# Design review: a minibinder for an alphaproteobacterial chemotaxis protein

The target was a chemotaxis protein from Alphaproteobacteria, possibly a single domain of it.

Target sequence: MTALAISTEHGRGTARLTDTIATLSQELERIRVLGLKVEQTICAIAVRSAIDSAVVAELQHLDVLIQHIAALRDFSEQVAVECSDDAKIDLEAALDRVTLADVRRRLAHEGANDRQDNWEVL

Starting binder: NEEEEEEMGKEELIDYLEMKIDTYEREIEEYENSPDSGDSEEEREEYLEFNREELEEMKIILEEAKSQ

Predicted structure:
Amino acid sequence: MTALAISTEHGRGTARLTDTIATLSQELERIRVLGLKVEQTICAIAVRSAIDSAVVAELQHLDVLIQHIAALRDFSEQVAVECSDDAKIDLEAALDRVTLADVRRRLAHEGANDRQDNWEVL
Amino acid sequence: NEEEEEEMGKEELIDYLEMKIDTYEREIEEYENSPDSGDSEEEREEYLEFNREELEEMKIILEEAKSQ
């Protein structure tokens, strides 16, 4: 029986499913925040420029993007609430697909960001 | 007419900014009234501080647009 050996080798990547999905929701919030900062900058530039309807149309597209991200954030948050406390997932393969190092690092911490000061020292 | 196009673009930007400000206010209120968000107290404070700052910046941008 190789189940114990597999579990031992994958134990470092094993996380609670609820924590994993909660962390995903937090990543979506980080993306929403970035989108809002970009939107604010574009609005500030547009105020100082010759403005036409095409600029506002692109801002509306950005707003739809931000709303879409917010909806996914809210959905993921609720899924995390609904998950069984006992459900586990092996994150090794999923983390290997993430090429952005900061994102991979945050996802690997499985929601250990309940205390913000821990994030800032890492 | 370039003046008419510029005035229409400015009016449309002002409408957009007003809509976004309403959205910020609604999002902040909904978050404040969400007792079971799963966020830590620090995460809640961080969210509220960020969104309130963004709301104030958007209000400044709106007033700038109206003053032109």
């Amino acid at each position: 029986m190789t189940a114990l050996a597999i579990s031992t080798e994958h134990g470092r990547g094993t996380a609670r499913l609820t924590d994993t999905i909660a962390t995903l929701s937090q990543e979506l919030e980080r993306i929403r925040v970035l989108g809002l900062k970009v939107e604010q900058t574009i609005c500030a530039i547009a105020v100082r420029s010759a403005i036409d309807s095409a600029v506002v149309a692109e801002l509306q597209h950005l707003d739809v993007l931000i709303q879409h991200i917010a909806a996914l954030r809210d959905f993921s948050e609720q899924v995390a609430v609904e998950c069984s406390d006992d459900a586990k997932i092996d994150l090794e393969a999923a983390l290997d697909r993430v090429t952005l190092a900061d994102v991979r690092r945050r996802l690997a911490h499985e929601g250990a960001n309940d205390r913000q000061d821990n994030w800032e020292v890492l | 007419n370039e003046e008419e196009e510029e005035e229409m673009g400015k009016e449309e930007l002002i409408d957009y900014l007003e809509m976004k400000i309403d959205t910020y206010e609604r999002e902040i209120e909904e978050y404040e009234n969400s007792p079971d968000s799963g966020d830590s107290e620090e995460e809640r404070e961080e969210y509220l501080e960020f969104n309130r700052e963004e709301l104030e910046e958007m209000k400044i941008i709106l007033e700038e647009a109206k003053s032109q």

All structures and binding outcomes here were computed, not measured.

## Step 1: Y16G+E57Q

On the binder's first helix, Y16 lay against target E39, C43, L59, Q60 and D63, hydrogen-bonding to E39 and the L59 backbone. On its second, E57 touched target Q40. The variant was predicted to lose much of its affinity, and the starting design remained the baseline. No reliable pose emerged. Removing the broadly contacting ring was the likelier cause, though the pair did not isolate it.

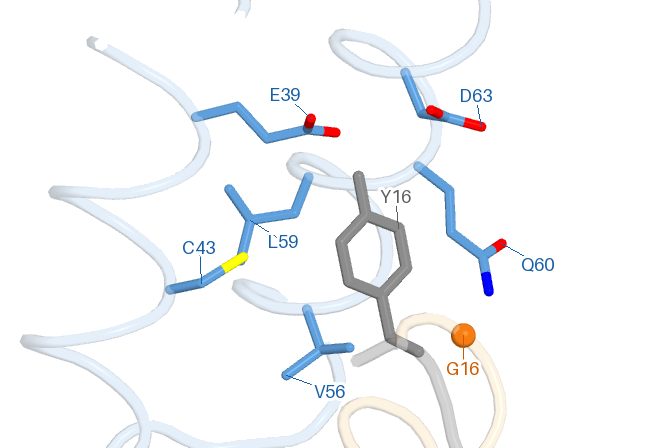
Y16G beside target E39, C43, L59, Q60 and D63, with the old side chain gray, the new orange and target residues blue. In every panel, a dashed line is a polar contact in that particular model; the description keeps to bonds found in a majority of the models.

## Step 2: E46R

Binder E46, on the second helix, had no consistent target contact. Modeled as arginine, it appeared to leave binding unaffected and was not kept. R46 also found no steady partner, which probably made the charge reversal harmless.

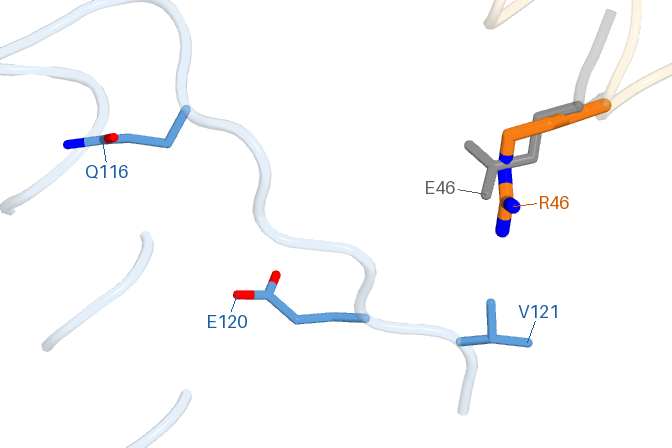
E46R with target Q116, E120 and V121.

## Step 3: K20N+N51W

Binder K20 formed salt bridges with target E39 and D63, while N51 grazed target R32. Following these changes, predicted binding was sharply reduced, and both were dropped. The complex could not be placed with confidence. Lost charge pairing or the tryptophan's bulk could have been responsible.

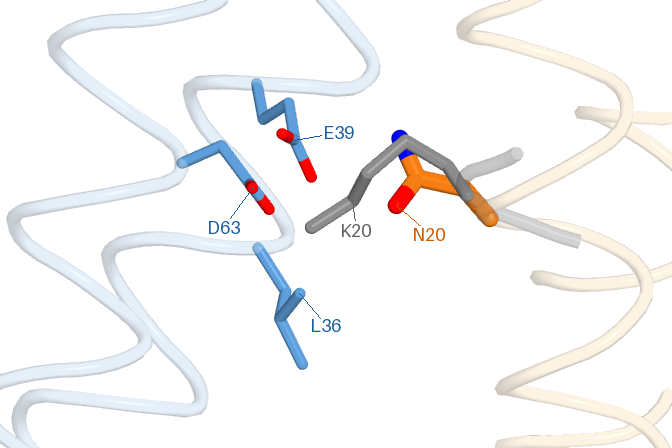
K20N with target L36, E39 and D63.

## Step 4: E12L+M58L

Binder E12 hydrogen-bonded to target S53 and rested on V56; M58 met target Q40. With both leucines, the binder was predicted to bind about as strongly as before, and the baseline stood. L12 retained V56 but lost the hydrogen bond, and L58 only brushed Q40. Binder Q68 gained packing on target V47, while F50 lost target K37. These shifts were apparently minor or offsetting.

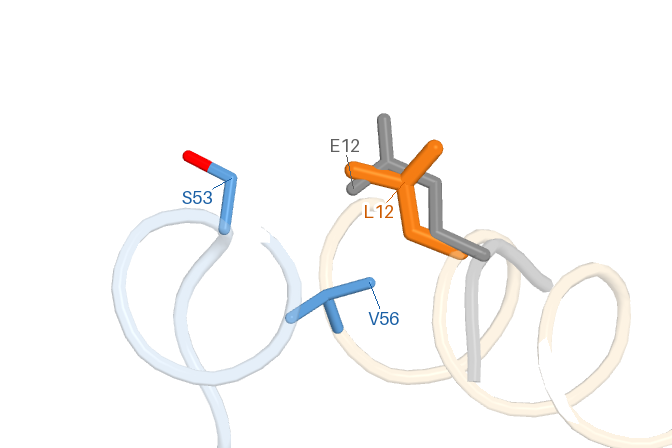
E12L with target S53 and V56.

## Step 5: Y16E+E27Q

Binder Y16 spanned the patch between target E39 and L59, and E27 lightly touched target R32. The changes made the binder a far worse predicted partner, and neither was kept. There was no trustworthy pose. Replacing the ring with a negative charge near target E39 and D63 was plausibly costly, but neutralizing E27 may also have mattered.

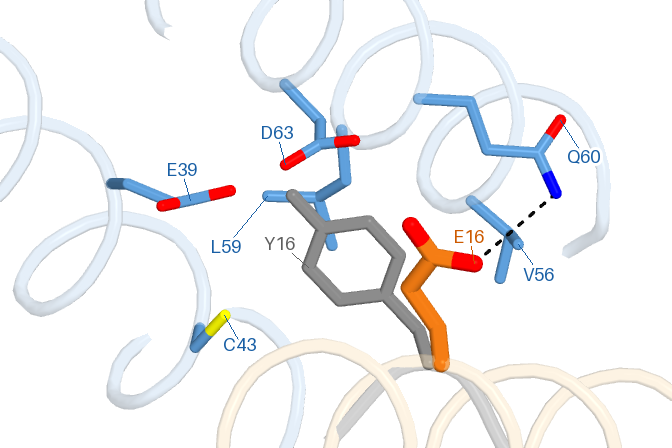
Y16E with target E39, C43, L59, Q60 and D63.

## Step 6: F50Y

Binder F50, on the second helix, sat against target V33, L36 and K37. The variant was expected to lose affinity and was set aside. Y50 held V33 and K37 but lost L36, suggesting that a hydroxyl fitted this largely nonpolar surface poorly.

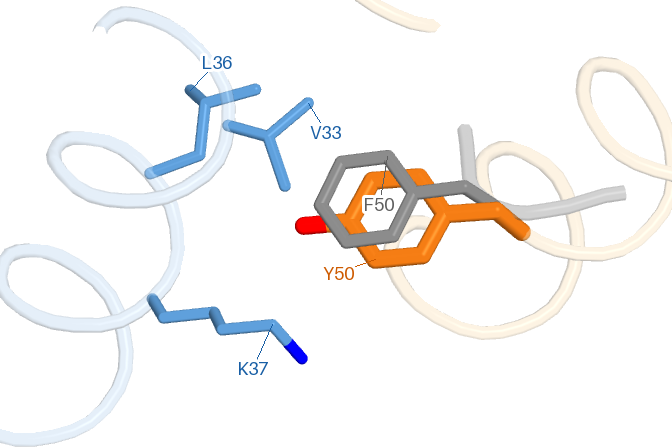
F50Y with target V33, L36 and K37.

## Step 7: L17W+Y24I

Along the binder's first helix, L17 touched target C43 and Y24 touched target L36. The modeled pair appeared to impair binding severely and was discarded. No dependable pose was found. Tryptophan may have crowded the interface, or isoleucine may have fallen short of L36.

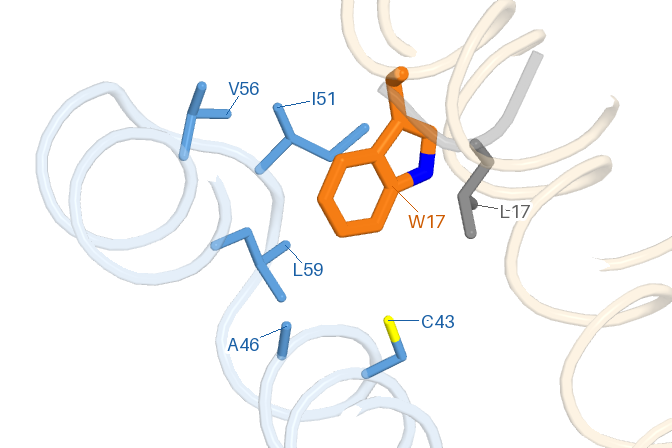
L17W with target C43, A46, I51, V56 and L59.

## Step 8: Y16F

Binder Y16 combined ring packing with hydrogen bonds to target E39 and the L59 backbone. Following Y16F, predicted binding was enhanced, and this became the baseline. F16 lost both hydrogen bonds yet still met target E39, C43, L59, Q60 and D63. The ring was apparently what mattered; the hydroxyl's bonds may not have repaid the cost of removing it from water.

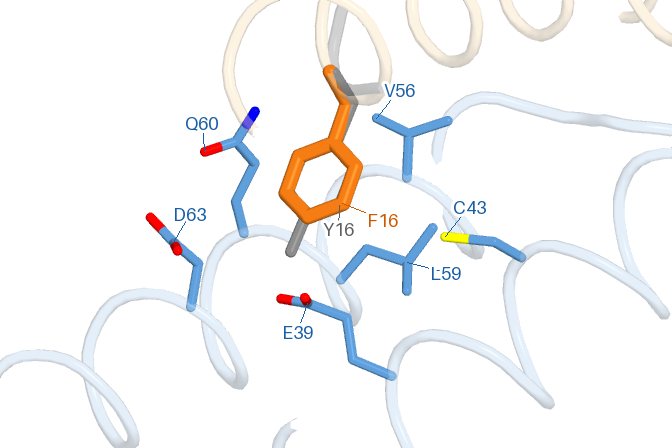
Y16F with target E39, C43, L59, Q60 and D63.

## Step 9: I61M+Q68I

Binder I61 rested on target C43, A44 and V47, and the terminal Q68 hydrogen-bonded to the V47 backbone. With these changes, the binder was predicted to bind more weakly, so neither was adopted. M61 kept the same partners, whereas I68 had no lasting contact. The missing hydrogen bond or methionine's greater flexibility could have explained the decline.

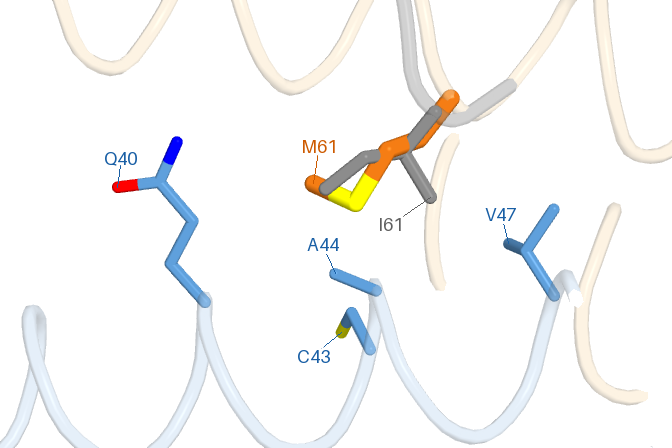
I61M with target Q40, C43, A44 and V47.

## Step 10: E6V

Binder E6, early in the first helix, skimmed target A50 and I51. Valine made the binder bind no differently in the prediction and was not retained. V6 only grazed I51, probably too peripherally for its hydrophobicity to help.

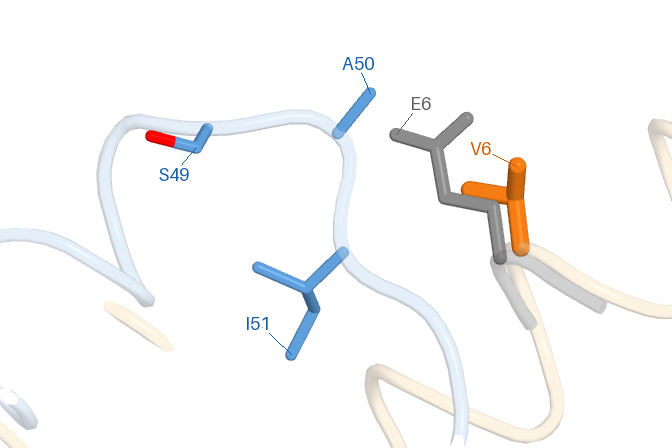
E6V with target S49, A50 and I51.

## Step 11: F50Y+E57Q

Binder F50 covered target V33, L36 and K37, and E57 leaned on target Q40. The variant was predicted to lose affinity, leaving the baseline unchanged. Q57 kept its contact and binder E54 gained hydrogen bonds to Q40, but both Y50 and binder Y24 lost target L36. Given step 6, F50Y was the likelier cause.

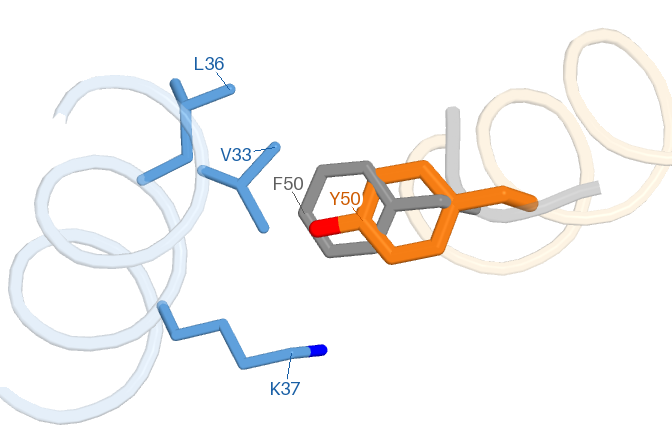
F50Y with target V33, L36 and K37.

## Step 12: E27L

Binder E27, on the first helix, made only glancing contact with target R32. Leucine appeared to impair modeled binding greatly and was rejected. L27 had no steady partner, although binder K20 gained packing on target D63 and E54 a hydrogen bond to target Q40. The contacts did not explain so large a drop; lost attraction to R32 was one possibility.

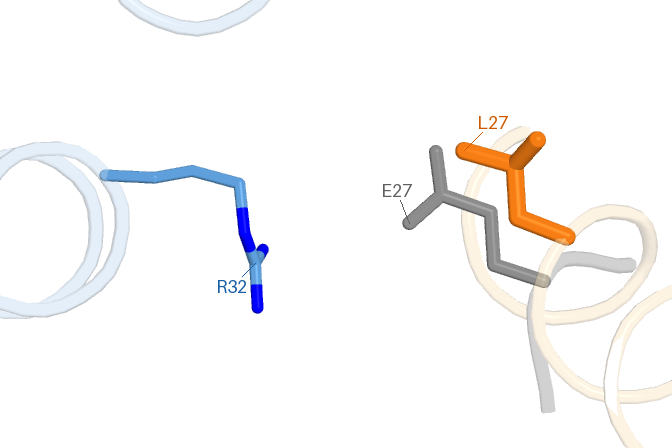
E27L with target R32.

## Step 13: E57D

Binder E57 lay against target Q40. Following E57D, predicted binding was essentially unaltered, and glutamate stayed. The shorter aspartate still reached Q40, suggesting some tolerance in side-chain length.

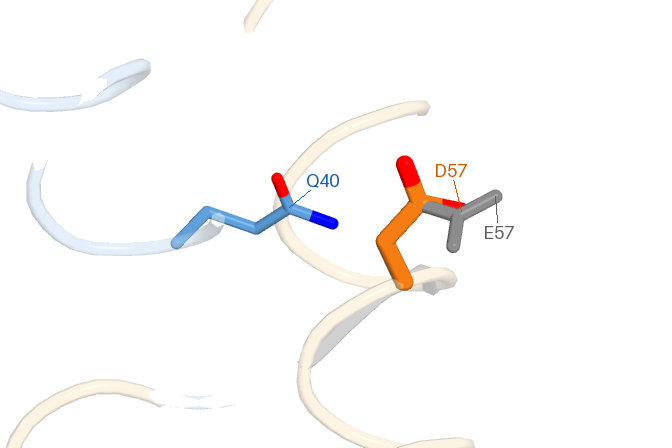
E57D with target Q40.

## Step 14: M8I

Binder M8, on the first helix, just brushed target S53. With isoleucine, the binder was expected to bind about as strongly as before, and the baseline held. I8 made the same faint contact, so the position probably contributed little.

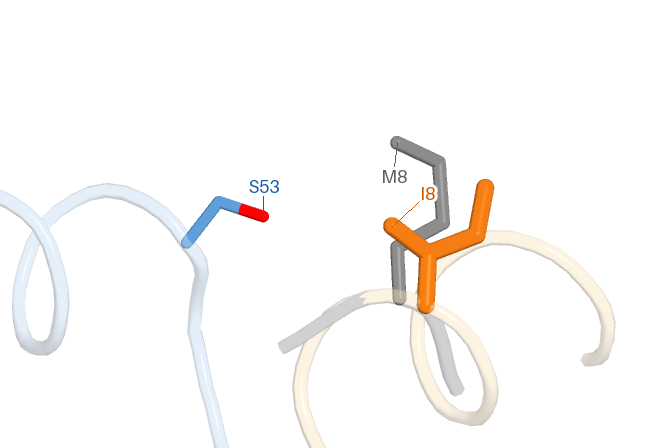
M8I with target S53.

## Step 15: L13N+E64D

Binder L13 nestled against target A46, V47 and I51. E64 touched target V47 and formed a salt bridge with R48. The pair made predicted binding far worse and was abandoned. The pose became uncertain. Asparagine put a polar group on a hydrophobic patch, and aspartate shortened the reach toward R48; either could have hurt.

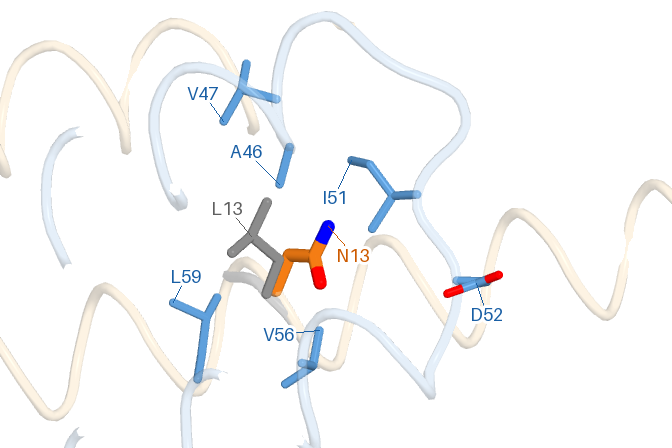
L13N, laid onto the earlier design's pose, with target A46, V47, I51, V56 and L59.

## Step 16: F16L

Binder F16 contacted target E39, C43, L59, Q60 and D63. The variant was predicted to lose a great deal of affinity, so phenylalanine stayed. L16 reached only L59 and Q60. Binder K20 gained packing on D63, but Q68 lost its hydrogen bond to target V47. Hydrophobicity alone seemed insufficient without a ring broad enough to span the site.

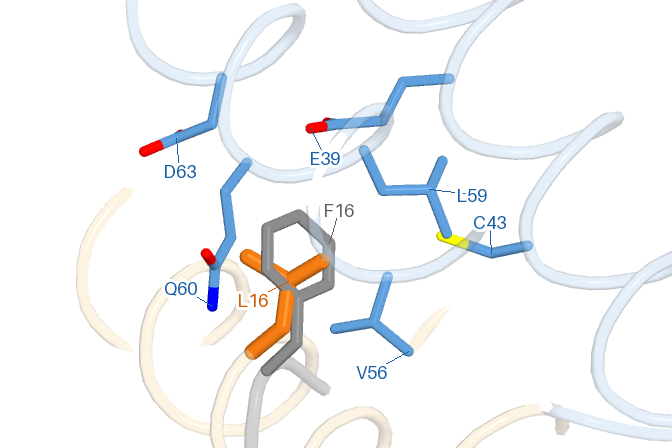
F16L with target E39, C43, L59, Q60 and D63.

## Step 17: L13M+E43Q

Binder L13 lay on target A46, V47 and I51, while E43, on the second helix, had no regular contact. The modeled changes appeared to enhance binding, and both entered the baseline. M13 gave up A46, kept V47 and I51, and added target V56 and L59. Q43 grazed target Q26, and binder E64 stopped packing on V47. Methionine's longer reach was a plausible reason, but removing the charge at binder position 43 may also have helped.

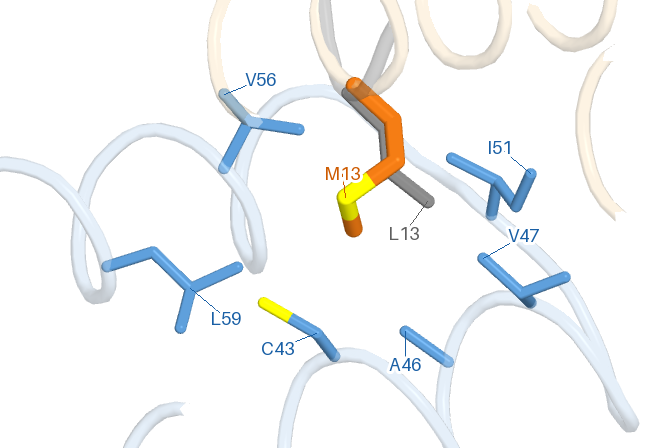
L13M with target A46, V47, I51, V56 and L59.

## The best design and what the target favored

The best design carried L13M+Y16F+E43Q. It was predicted to bind far better than the start, with a confidently modeled interface.

Final binder: NEEEEEEMGKEEMIDFLEMKIDTYEREIEEYENSPDSGDSEEQREEYLEFNREELEEMKIILEEAKSQ

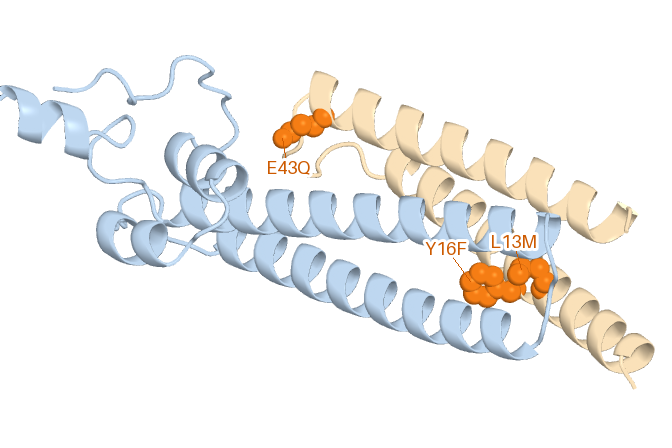
The final complex, with the target pale blue, the binder pale orange and the changed side chains as orange spheres.

The predictions favored a nonpolar core. Binder position 16 did best with phenylalanine spanning target E39, C43, L59, Q60 and D63. Position 13 suited a long hydrophobic side chain reaching target V47, I51, V56 and L59, although methionine was tested only alongside E43Q. Position 50 preferred phenylalanine to tyrosine against target V33, L36 and K37. Binder L17 and I61 on target C43, and Y24 on target L36, extended the packing.

Around this core, the final model paired binder K20 with target E39 and D63, E27 with R32, and E64 with R48, while binder Q68 hydrogen-bonded to the target V47 backbone. Of these binder residues, only E27 was changed alone. Binder positions 6, 8, 12, 46, 57 and 58 tolerated the changes tried without predicted gain.

The predictions argued against losing the ring at binder position 16, adding a hydroxyl at 16 or 50, and replacing the acid at 27 with leucine. Less certainly, since the evidence came from paired changes, they disfavored a polar residue at 13, extra bulk at 17 and loss of the positive charge at 20.